Nanobody design review: 6-carboxy-5,6,7,8-tetrahydropterin synthase

The target is 6-carboxy-5,6,7,8-tetrahydropterin synthase: MFRITKEFHFSASHQLTHLPPDHQCARLHGHNYVVVVELAAKELNSDGFVRDYHELKPLKDYIDGTFDHRHLNDVLDGYSTAENMAKHFYDWCHARWPEVAAVKVSETPKTWAEYRP

Starting nanobody, numbered sequentially along the chain: QVQLQESGGGLVQAGSSLRLACAATGSDFDIIDMGWYRQAPGKQRGMVAIIFINGNIYYADSVKGRFTISRDNAKNTVYLQMNSLKPEDTATYYCHAVLFRRVGGRTRLSDYWGQGTQVTVSS

In silico complex, binder last:
């Protein structure tokens, strides 16, 4: 099984208003998010790739048009947790590239949430 | 409510051309991207072509140079001109749009799929 990853970045604000008011995430705050998309295949294409990294560039335009420099409470209907965003980006990516196996999202350099079906 | 209406599929011989169209209808939305996706029997759905509101266009490598996506912004319509069709292009072709929808003074990201149109390329 061959596996490749590509990393994307955006900045956004959010507020998890369903949490108790004294929880720090219940206050308005922002993160520099990292999105990592994993693709996997048992066989390589004729050029020797799982998928050419250039073919993933549409995700950058998607993020720039929908998430970057936005308030996520005005973007997502559900809670803007890293877990929910990992699934959101997975669904978007997998509809476009069947080799997509997982997406993980980071809100801080030390923490990651992954969606792998 | 937003709806996507697809047209233009059919049965053609290899080397022929087809033109697909997809119109987004409804009110109170702003398109972010529209595109075409395909699913052959026994395969998972994959991107064919996508056009973003900023004008950036992307193609799957398998169709580059043969297919052209274009947009009529006044009609919220995208077209896929498919030239030099091969049997490998046989699939159900789906239109998809990502948009911000305004309801009751709030905006929300939404996506919509068309019903699909069959393209069959005989050898």
């Amino acid at each position: 099984m061959f596996r490749i990853t590509k990393e994307f970045h955006f900045s956004a604000s959010h507020q998890l208003t369903h949490l108790p008011p004294d929880h720090q995430c219940a206050r308005l705050h922002g993160h520099n998010y990292v999105v990592v998309v994993e693709l996997a295949a048992k066989e390589l294409n004729s050029d020797g790739f799982v998928r050419d990294y250039h073919e993933l560039k549409p995700l950058k335009d998607y993020i720039d048009g929908t998430f970057d420099h936005r308030h996520l409470n005005d973007v997502l209907d559900g809670y803007s947790t890293a877990e929910n965003m990992a699934k959101h980006f997975y669904d978007w990516c997998h509809a476009r590239w069947p080799e997509v196996a997982a997406v993980k999202v980071s809100e801080t350099p030390k923490t990651w949430a992954e969606y792998r079906p | 409510q937003v709806q996507l209406q697809e047209s233009g599929g059919g049965l053609v011989q290899a080397g022929s051309s087809l033109r697909l169209a997809c119109a987004a209808t409804g009110s109170d939305f702003d398109i972010i991207d529209m595109g075409w996706y395909r699913q052959a029997p026994g395969k998972q759905r994959g991107m064919v072509a996508i056009i973003f509101i900023n004008g950036n266009i992307y193609y799957a490598d398998s169709v580059k140079g043969r297919f052209t996506i274009s947009r009529d912004n006044a009609k919220n319509t995208v077209y896929l001109q498919m030239n030099s069709l091969k049997p490998e292009d046989t699939a159900t072709y789906y239109c998809h749009a990502v948009l911000f929808r305004r309801v009751g003074g709030r905006t929300r990201l939404s996506d919509y799929w068309g019903q699909g149109t069959q393209v069959t390329v005989s050898s």

All structures and all effects of mutations come from computational predictions, not measurements.

Mutant 1. I53N/L99V changes one binder residue in CDR2 and one in CDR3, neither in consistent contact with the target. The predicted affinity exceeds that of the starting design, and this mutant becomes the baseline. N53 and V99 make no lasting contact either, so the interface does not explain the gain.

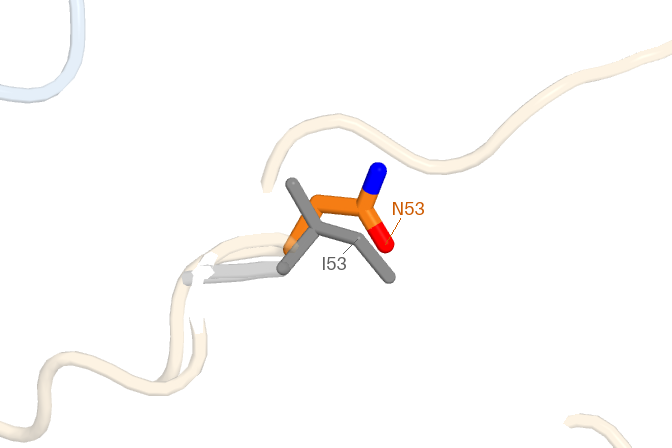
I53N has no target residue near enough to draw; close-ups show the old side chain in gray, the new one in orange and target residues in blue. Each close-up shows one of several predicted models, with close polar atoms joined by dashes; the text counts only contacts that most of the models share.

Mutant 2. Y58H/R108I alters CDR2 and CDR3. Y58 lies against target K57, P58 and D61 and hydrogen-bonds to D61, while R108 forms a salt bridge with target D77 and a hydrogen bond to the N73 backbone. The pair is predicted to strongly disfavor complex formation, and the baseline stays. H58 keeps the hydrogen bond but no longer packs against target D61, and I108 merely rests on D77. Binder F100 also loses target R70. Isoleucine cannot reproduce arginine's polar bonds, which may account for part of the loss.

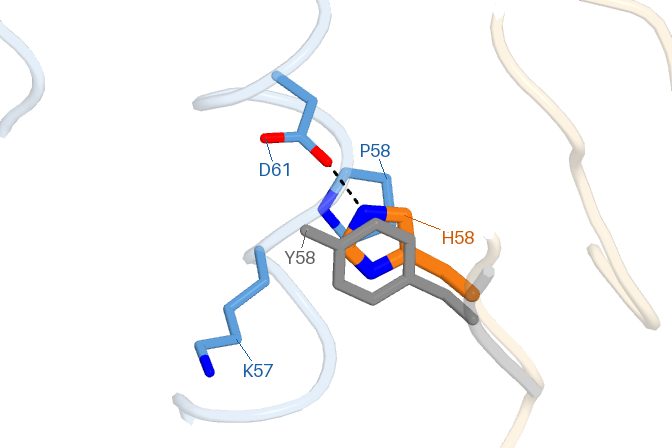
Y58H beside target K57, P58 and D61.

Mutant 3. Y58T/F100G/T107L replaces the same tyrosine and two CDR3 residues: F100, which sits against target T66, R70 and V75, and T107, which grazes target D74 and V75. Once these mutations are introduced, the modelled interaction weakens sharply, and they are dropped. No reliable binding pose emerges, perhaps because two aromatic rings are removed and glycine also loosens the loop.

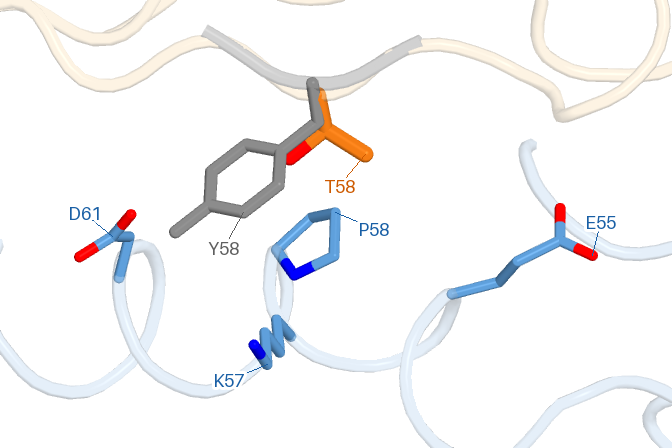
Y58T superimposed on the baseline pose, with target E55, K57, P58 and D61.

Mutant 4. V98A/T107N falls within CDR3, where V98 contacts target Y62 and T107 brushes target D74 and V75. For this pair, predicted binding is higher, and both mutations join the baseline. A98 gives up the Y62 contact, and N107 only skims target R70, D74 and V75. Elsewhere, binder R106 now touches target D74, R108 hydrogen-bonds to the D74 backbone, and Q44 bonds to target H94, while binder D33 loses a salt bridge to target R96. The benefit may be indirect, through a better-seated CDR3.

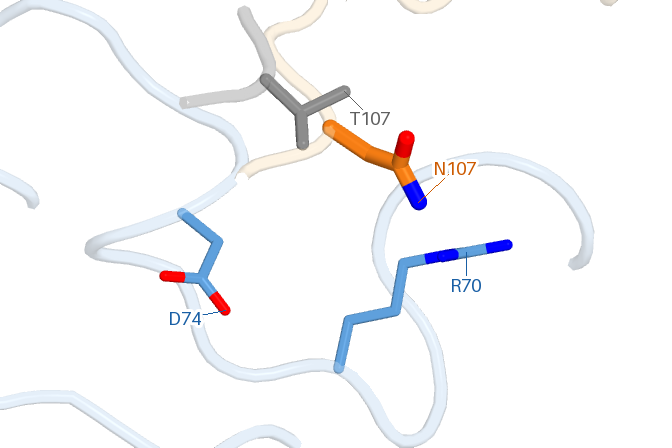
T107N near target R70 and D74.

Mutant 5. I50V/F52L shrinks two CDR2 side chains. I50 contacts target P58, and F52 covers target P58, D61 and Y62. By the model's reckoning, this mutant is a much weaker binder than the baseline, which is retained. Its position on the target is uncertain. Both replacements remain hydrophobic, suggesting that this helical patch needs a particular size and shape as well as a nonpolar partner.

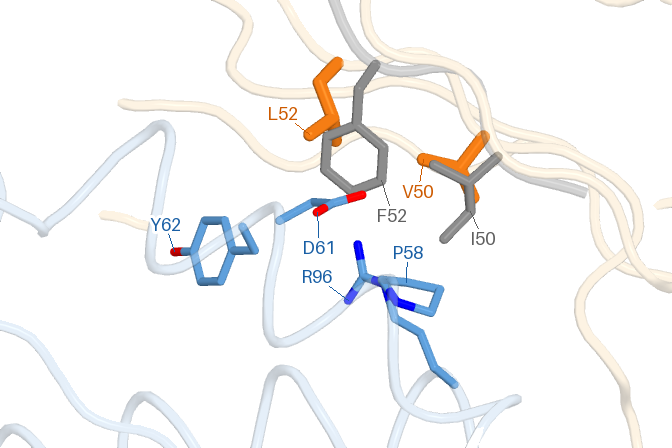
I50V/F52L with target P58, D61, Y62 and R96.

Mutant 6. F52R/Y58W changes both CDR2 rings that lie along target K57, P58, D61 and Y62. The predicted affinity trails that of the baseline by a wide margin, and neither mutation is kept. The model finds no dependable pose. Arginine may put a charge where a flat nonpolar face is needed, while tryptophan adds bulk and lacks the tyrosine hydroxyl.

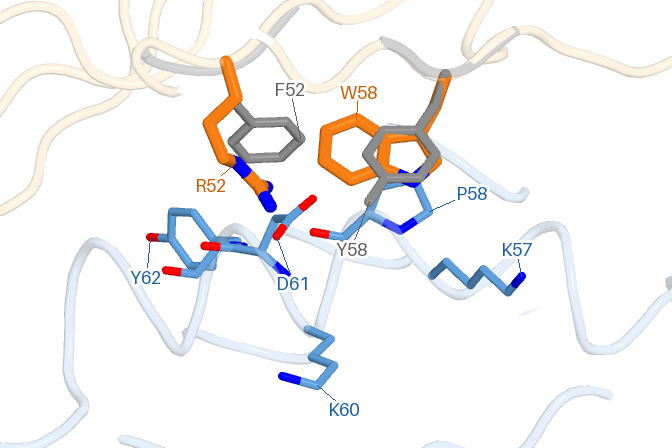
F52R/Y58W placed on the baseline pose, beside target K57, P58, K60, D61 and Y62.

Mutant 7. F52T/N54D/R108K changes F52, its CDR2 neighbor N54, which just reaches target D61, and R108. In this baseline, R108 bonds to the backbone of target N73, D74 and L76 and pairs with D77. The combination is expected to heavily disfavor complex formation and is discarded. New contacts cannot be assigned. Plausibly, threonine covers too little of the helix, aspartate repels target D61, or lysine preserves the charge without arginine's spread of hydrogen bonds.

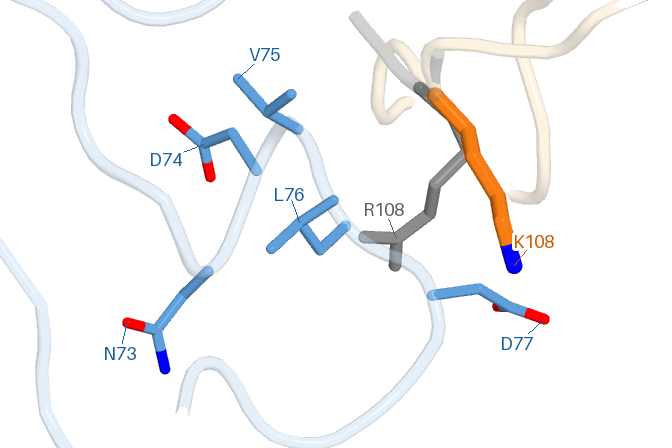
R108K overlaid on the baseline pose, with target N73 through D77.

Mutant 8. Y58G/F100L replaces the tyrosine bonded to target D61 and the phenylalanine against target T66, R70 and V75. With these mutations in place, the computed interaction weakens greatly, leaving the baseline unchanged. The complex has no trustworthy arrangement. Glycine offers neither the ring nor the hydroxyl of Y58, and leucine may fill the F100 site poorly.

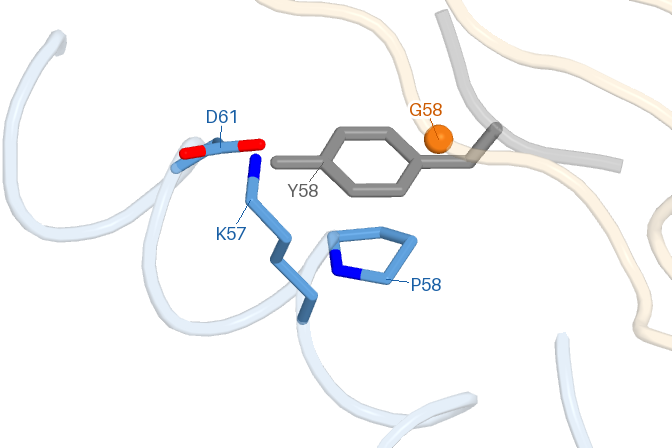
Y58G next to target K57, P58 and D61.

Mutant 9. Y58F/L109K removes the hydroxyl that faces target D61 and puts a charge at CDR3 position 109. L109 nestles against target T66, F67 and V75, with a backbone-to-backbone hydrogen bond to V75. For this pair, predicted binding is far lower, and the baseline stands. No clear pose results. Lysine probably suits the largely nonpolar site badly, although the missing hydroxyl could also contribute.

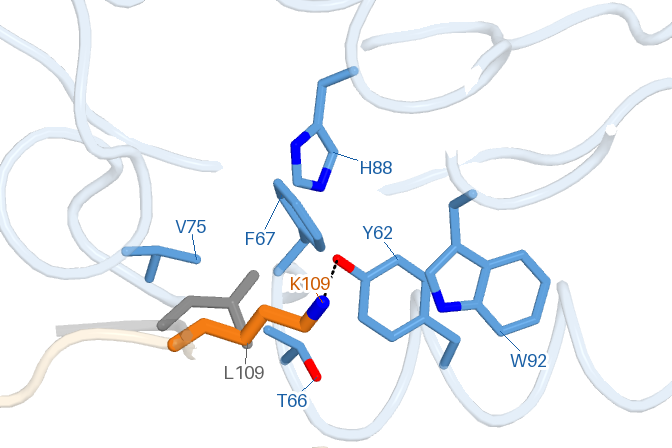
L109K among target Y62, T66, F67, V75, H88 and W92.

Mutant 10. D28S/D33F/I57A changes two CDR1 aspartates and a CDR2 isoleucine. D33 lightly touches target Y62, and the other two have no regular partner on the target. The model rates this mutant a stronger binder than the baseline, and all three mutations are carried forward. F33 packs against target Y62, W92 and R96, while S28 and A57 stay out of contact. Binder Q44 loses target H94 and P98, and binder M47 loses its backbone bond to R96. A ring settling against two aromatic side chains is the likeliest source of the gain, though D33F is not tested alone.

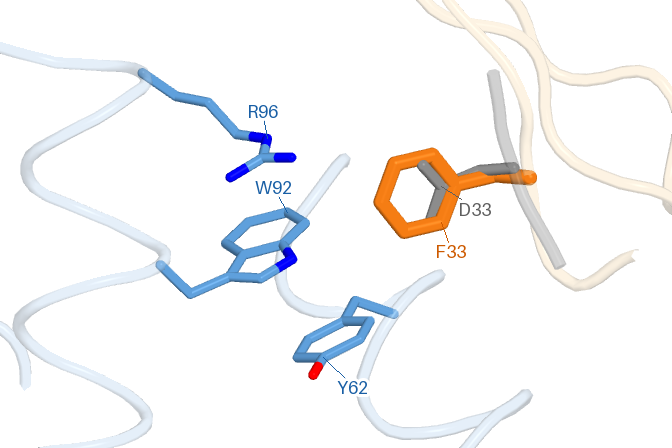
D33F with target Y62, W92 and R96.

Mutant 11. F52S/Y58H puts smaller, more polar residues in place of the two rings around target P58 and D61. The computed affinity falls far short of the new baseline's, so the pair is set aside. The binder cannot be placed with confidence. Reduced coverage of the target helix is a reasonable explanation, in line with the thinner packing of H58 in mutant 2.

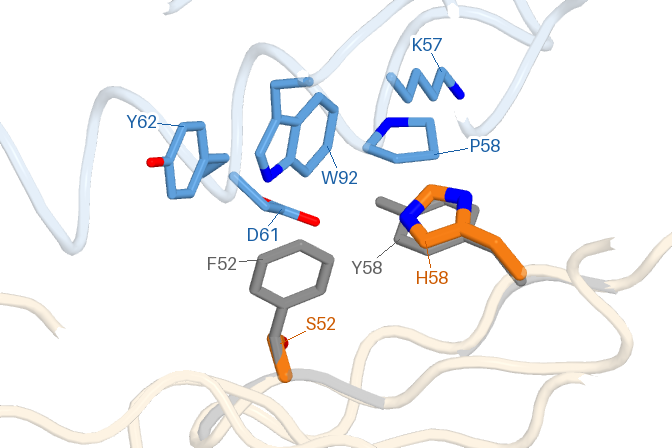
F52S/Y58H superimposed on the baseline pose, with target K57, P58, D61, Y62 and W92.

Mutant 12. N54R/Y58M changes two residues facing target D61, which N54 grazes and Y58 hydrogen-bonds. In the prediction, these mutations strongly disfavor complex formation, and they are not adopted. The pose is unresolved. Methionine lacks both ring and hydroxyl, and any attraction between R54 and target D61 appears insufficient to compensate.

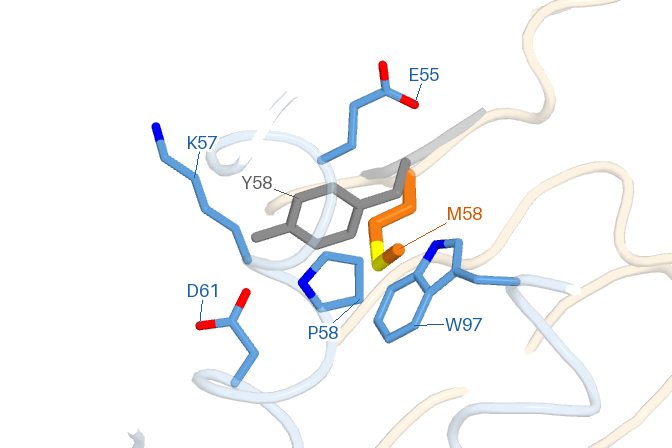
Y58M on the baseline pose, near target E55, K57, P58, D61 and W97.

Mutant 13. N56L/F100N replaces a CDR2 asparagine that hydrogen-bonds to target D61, along with the ring on target T66, R70 and V75. Once both are introduced, the predicted interaction becomes much weaker, and the baseline holds. There is no credible pose to inspect, but each change may mismatch its site: leucine's side chain cannot bond to a carboxylate, and asparagine offers little nonpolar surface.

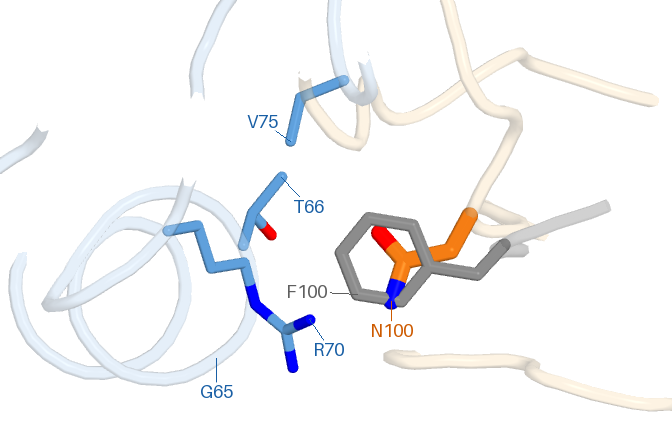
F100N overlaid on the baseline pose, with target G65, T66, R70 and V75.

Mutant 14. I50Q/F52L/F100R changes I50, now only brushing target P58 and R96, and the phenylalanines that cover target P58, D61 and Y62 on one side and T66, R70 and V75 on the other. For this combination, modelled binding is far lower, and none of it is kept. The binding geometry is uncertain. Lost aromatic packing is again a plausible cause, and R100 could also repel target R70.

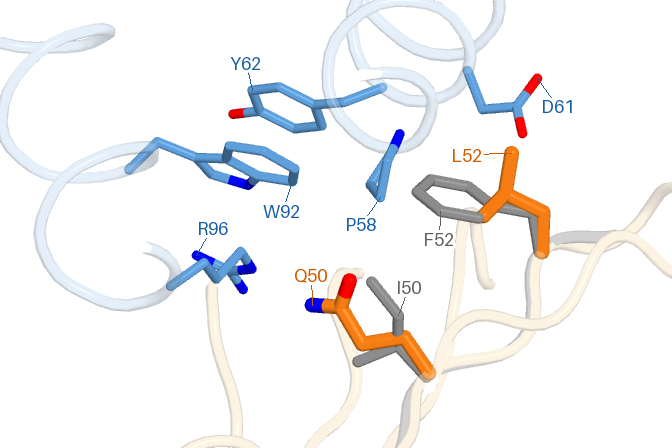
I50Q/F52L placed on the baseline pose, beside target P58, D61, Y62, W92 and R96.

Mutant 15. F33Y/N53K adds a hydroxyl to the ring against target Y62, W92 and R96, and a charge at a CDR2 position with no stable contact. By the model's reckoning, this mutant is about as good a binder as the baseline, which keeps F33 and N53. Y33 packs against target Y62 and W92 and hydrogen-bonds to W92 and R96, while K53 remains unengaged. The binder's own D61 gains a salt bridge to target R51. The new polar bonds may only repay the cost of shedding water.

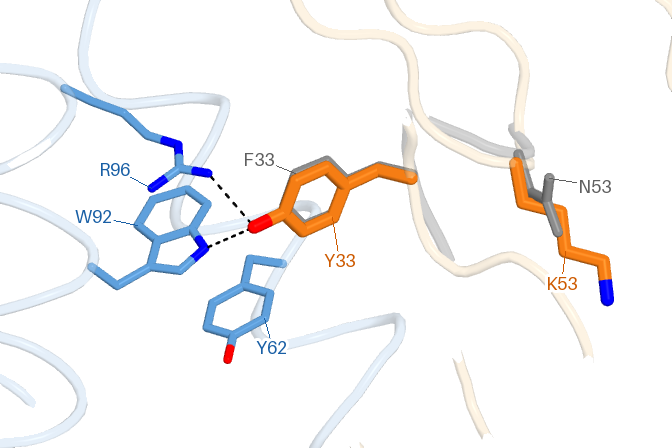
F33Y/N53K with target Y62, W92 and R96.

Mutant 16. N54Y/N56K enlarges two asparagines near target D61, which N54 skims and N56 hydrogen-bonds. The expected affinity lies far below that of the baseline, and the pair is dropped. No reliable complex is modelled. Lysine's charge should suit an aspartate, so the trouble may be crowding or the loss of a short, well-placed hydrogen bond partner.

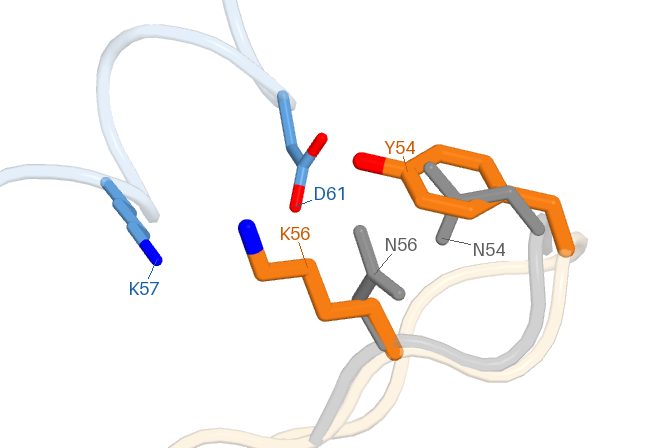
N54Y/N56K superimposed on the baseline pose, with target K57 and D61.

Mutant 17. N54Y/R108F puts rings in place of the asparagine at the edge of target D61 and the arginine that holds target D77 and the N73 and D74 backbone. The pair is predicted to greatly disfavor complex formation, and the baseline remains. Its contacts cannot be established. Like isoleucine in mutant 2, phenylalanine can supply neither the salt bridge nor the side-chain hydrogen bonds, though N54Y may share responsibility.

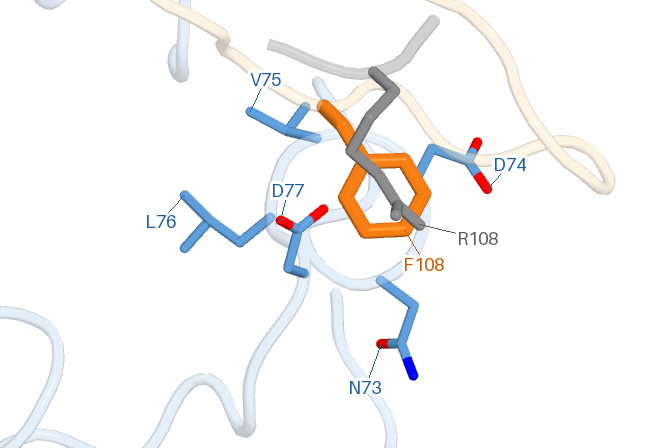
R108F on the baseline pose, beside target N73 through D77.

The best design is mutant 10, which carries D28S/D33F/I53N/I57A/V98A/L99V/T107N. It has a confidently modelled interface and is predicted to bind far better than the starting nanobody.

Final sequence: QVQLQESGGGLVQAGSSLRLACAATGSSFDIIFMGWYRQAPGKQRGMVAIIFNNGNAYYADSVKGRFTISRDNAKNTVYLQMNSLKPEDTATYYCHAAVFRRVGGRNRLSDYWGQGTQVTVSS

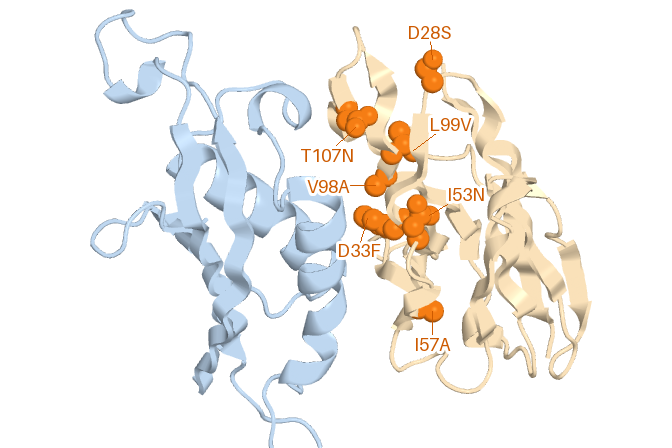
The final complex, with the target in pale blue, the binder in pale orange and side chains that differ from the start as orange spheres.

On the target helix bearing K57, P58, D61 and Y62, the predictions favor aromatic packing with precise hydrogen bonds. Binder F52 and Y58 provide the rings, and N56 and Y58 bond to target D61. The neighboring patch of target Y62, W92 and R96 suits a ring at binder position 33, where phenylalanine and tyrosine appear comparable. Framework Y37 adds a hydrogen bond to target R96, and M47 packs against it.

In CDR3, the predictions favor large nonpolar side chains, F100 and L109, against target T66 and V75, with the L109 backbone also bonded to V75. They favor arginines at the acidic stretch nearby: binder R106 pairs with target D74, and R108 pairs with target D77 while bonding to the adjacent backbone.

Every mutant that alters binder F52, N56, Y58, F100, R108 or L109 is predicted to bind far worse, as is every one that alters the more peripheral I50 or N54. These mutations always come in combinations, so their individual costs are unknown. Taken together, they argue against shrinking the rings, putting charges on nonpolar contacts, or disturbing the partners of target D61 and D77. The predicted gains come from keeping that core and varying positions with little or no target contact.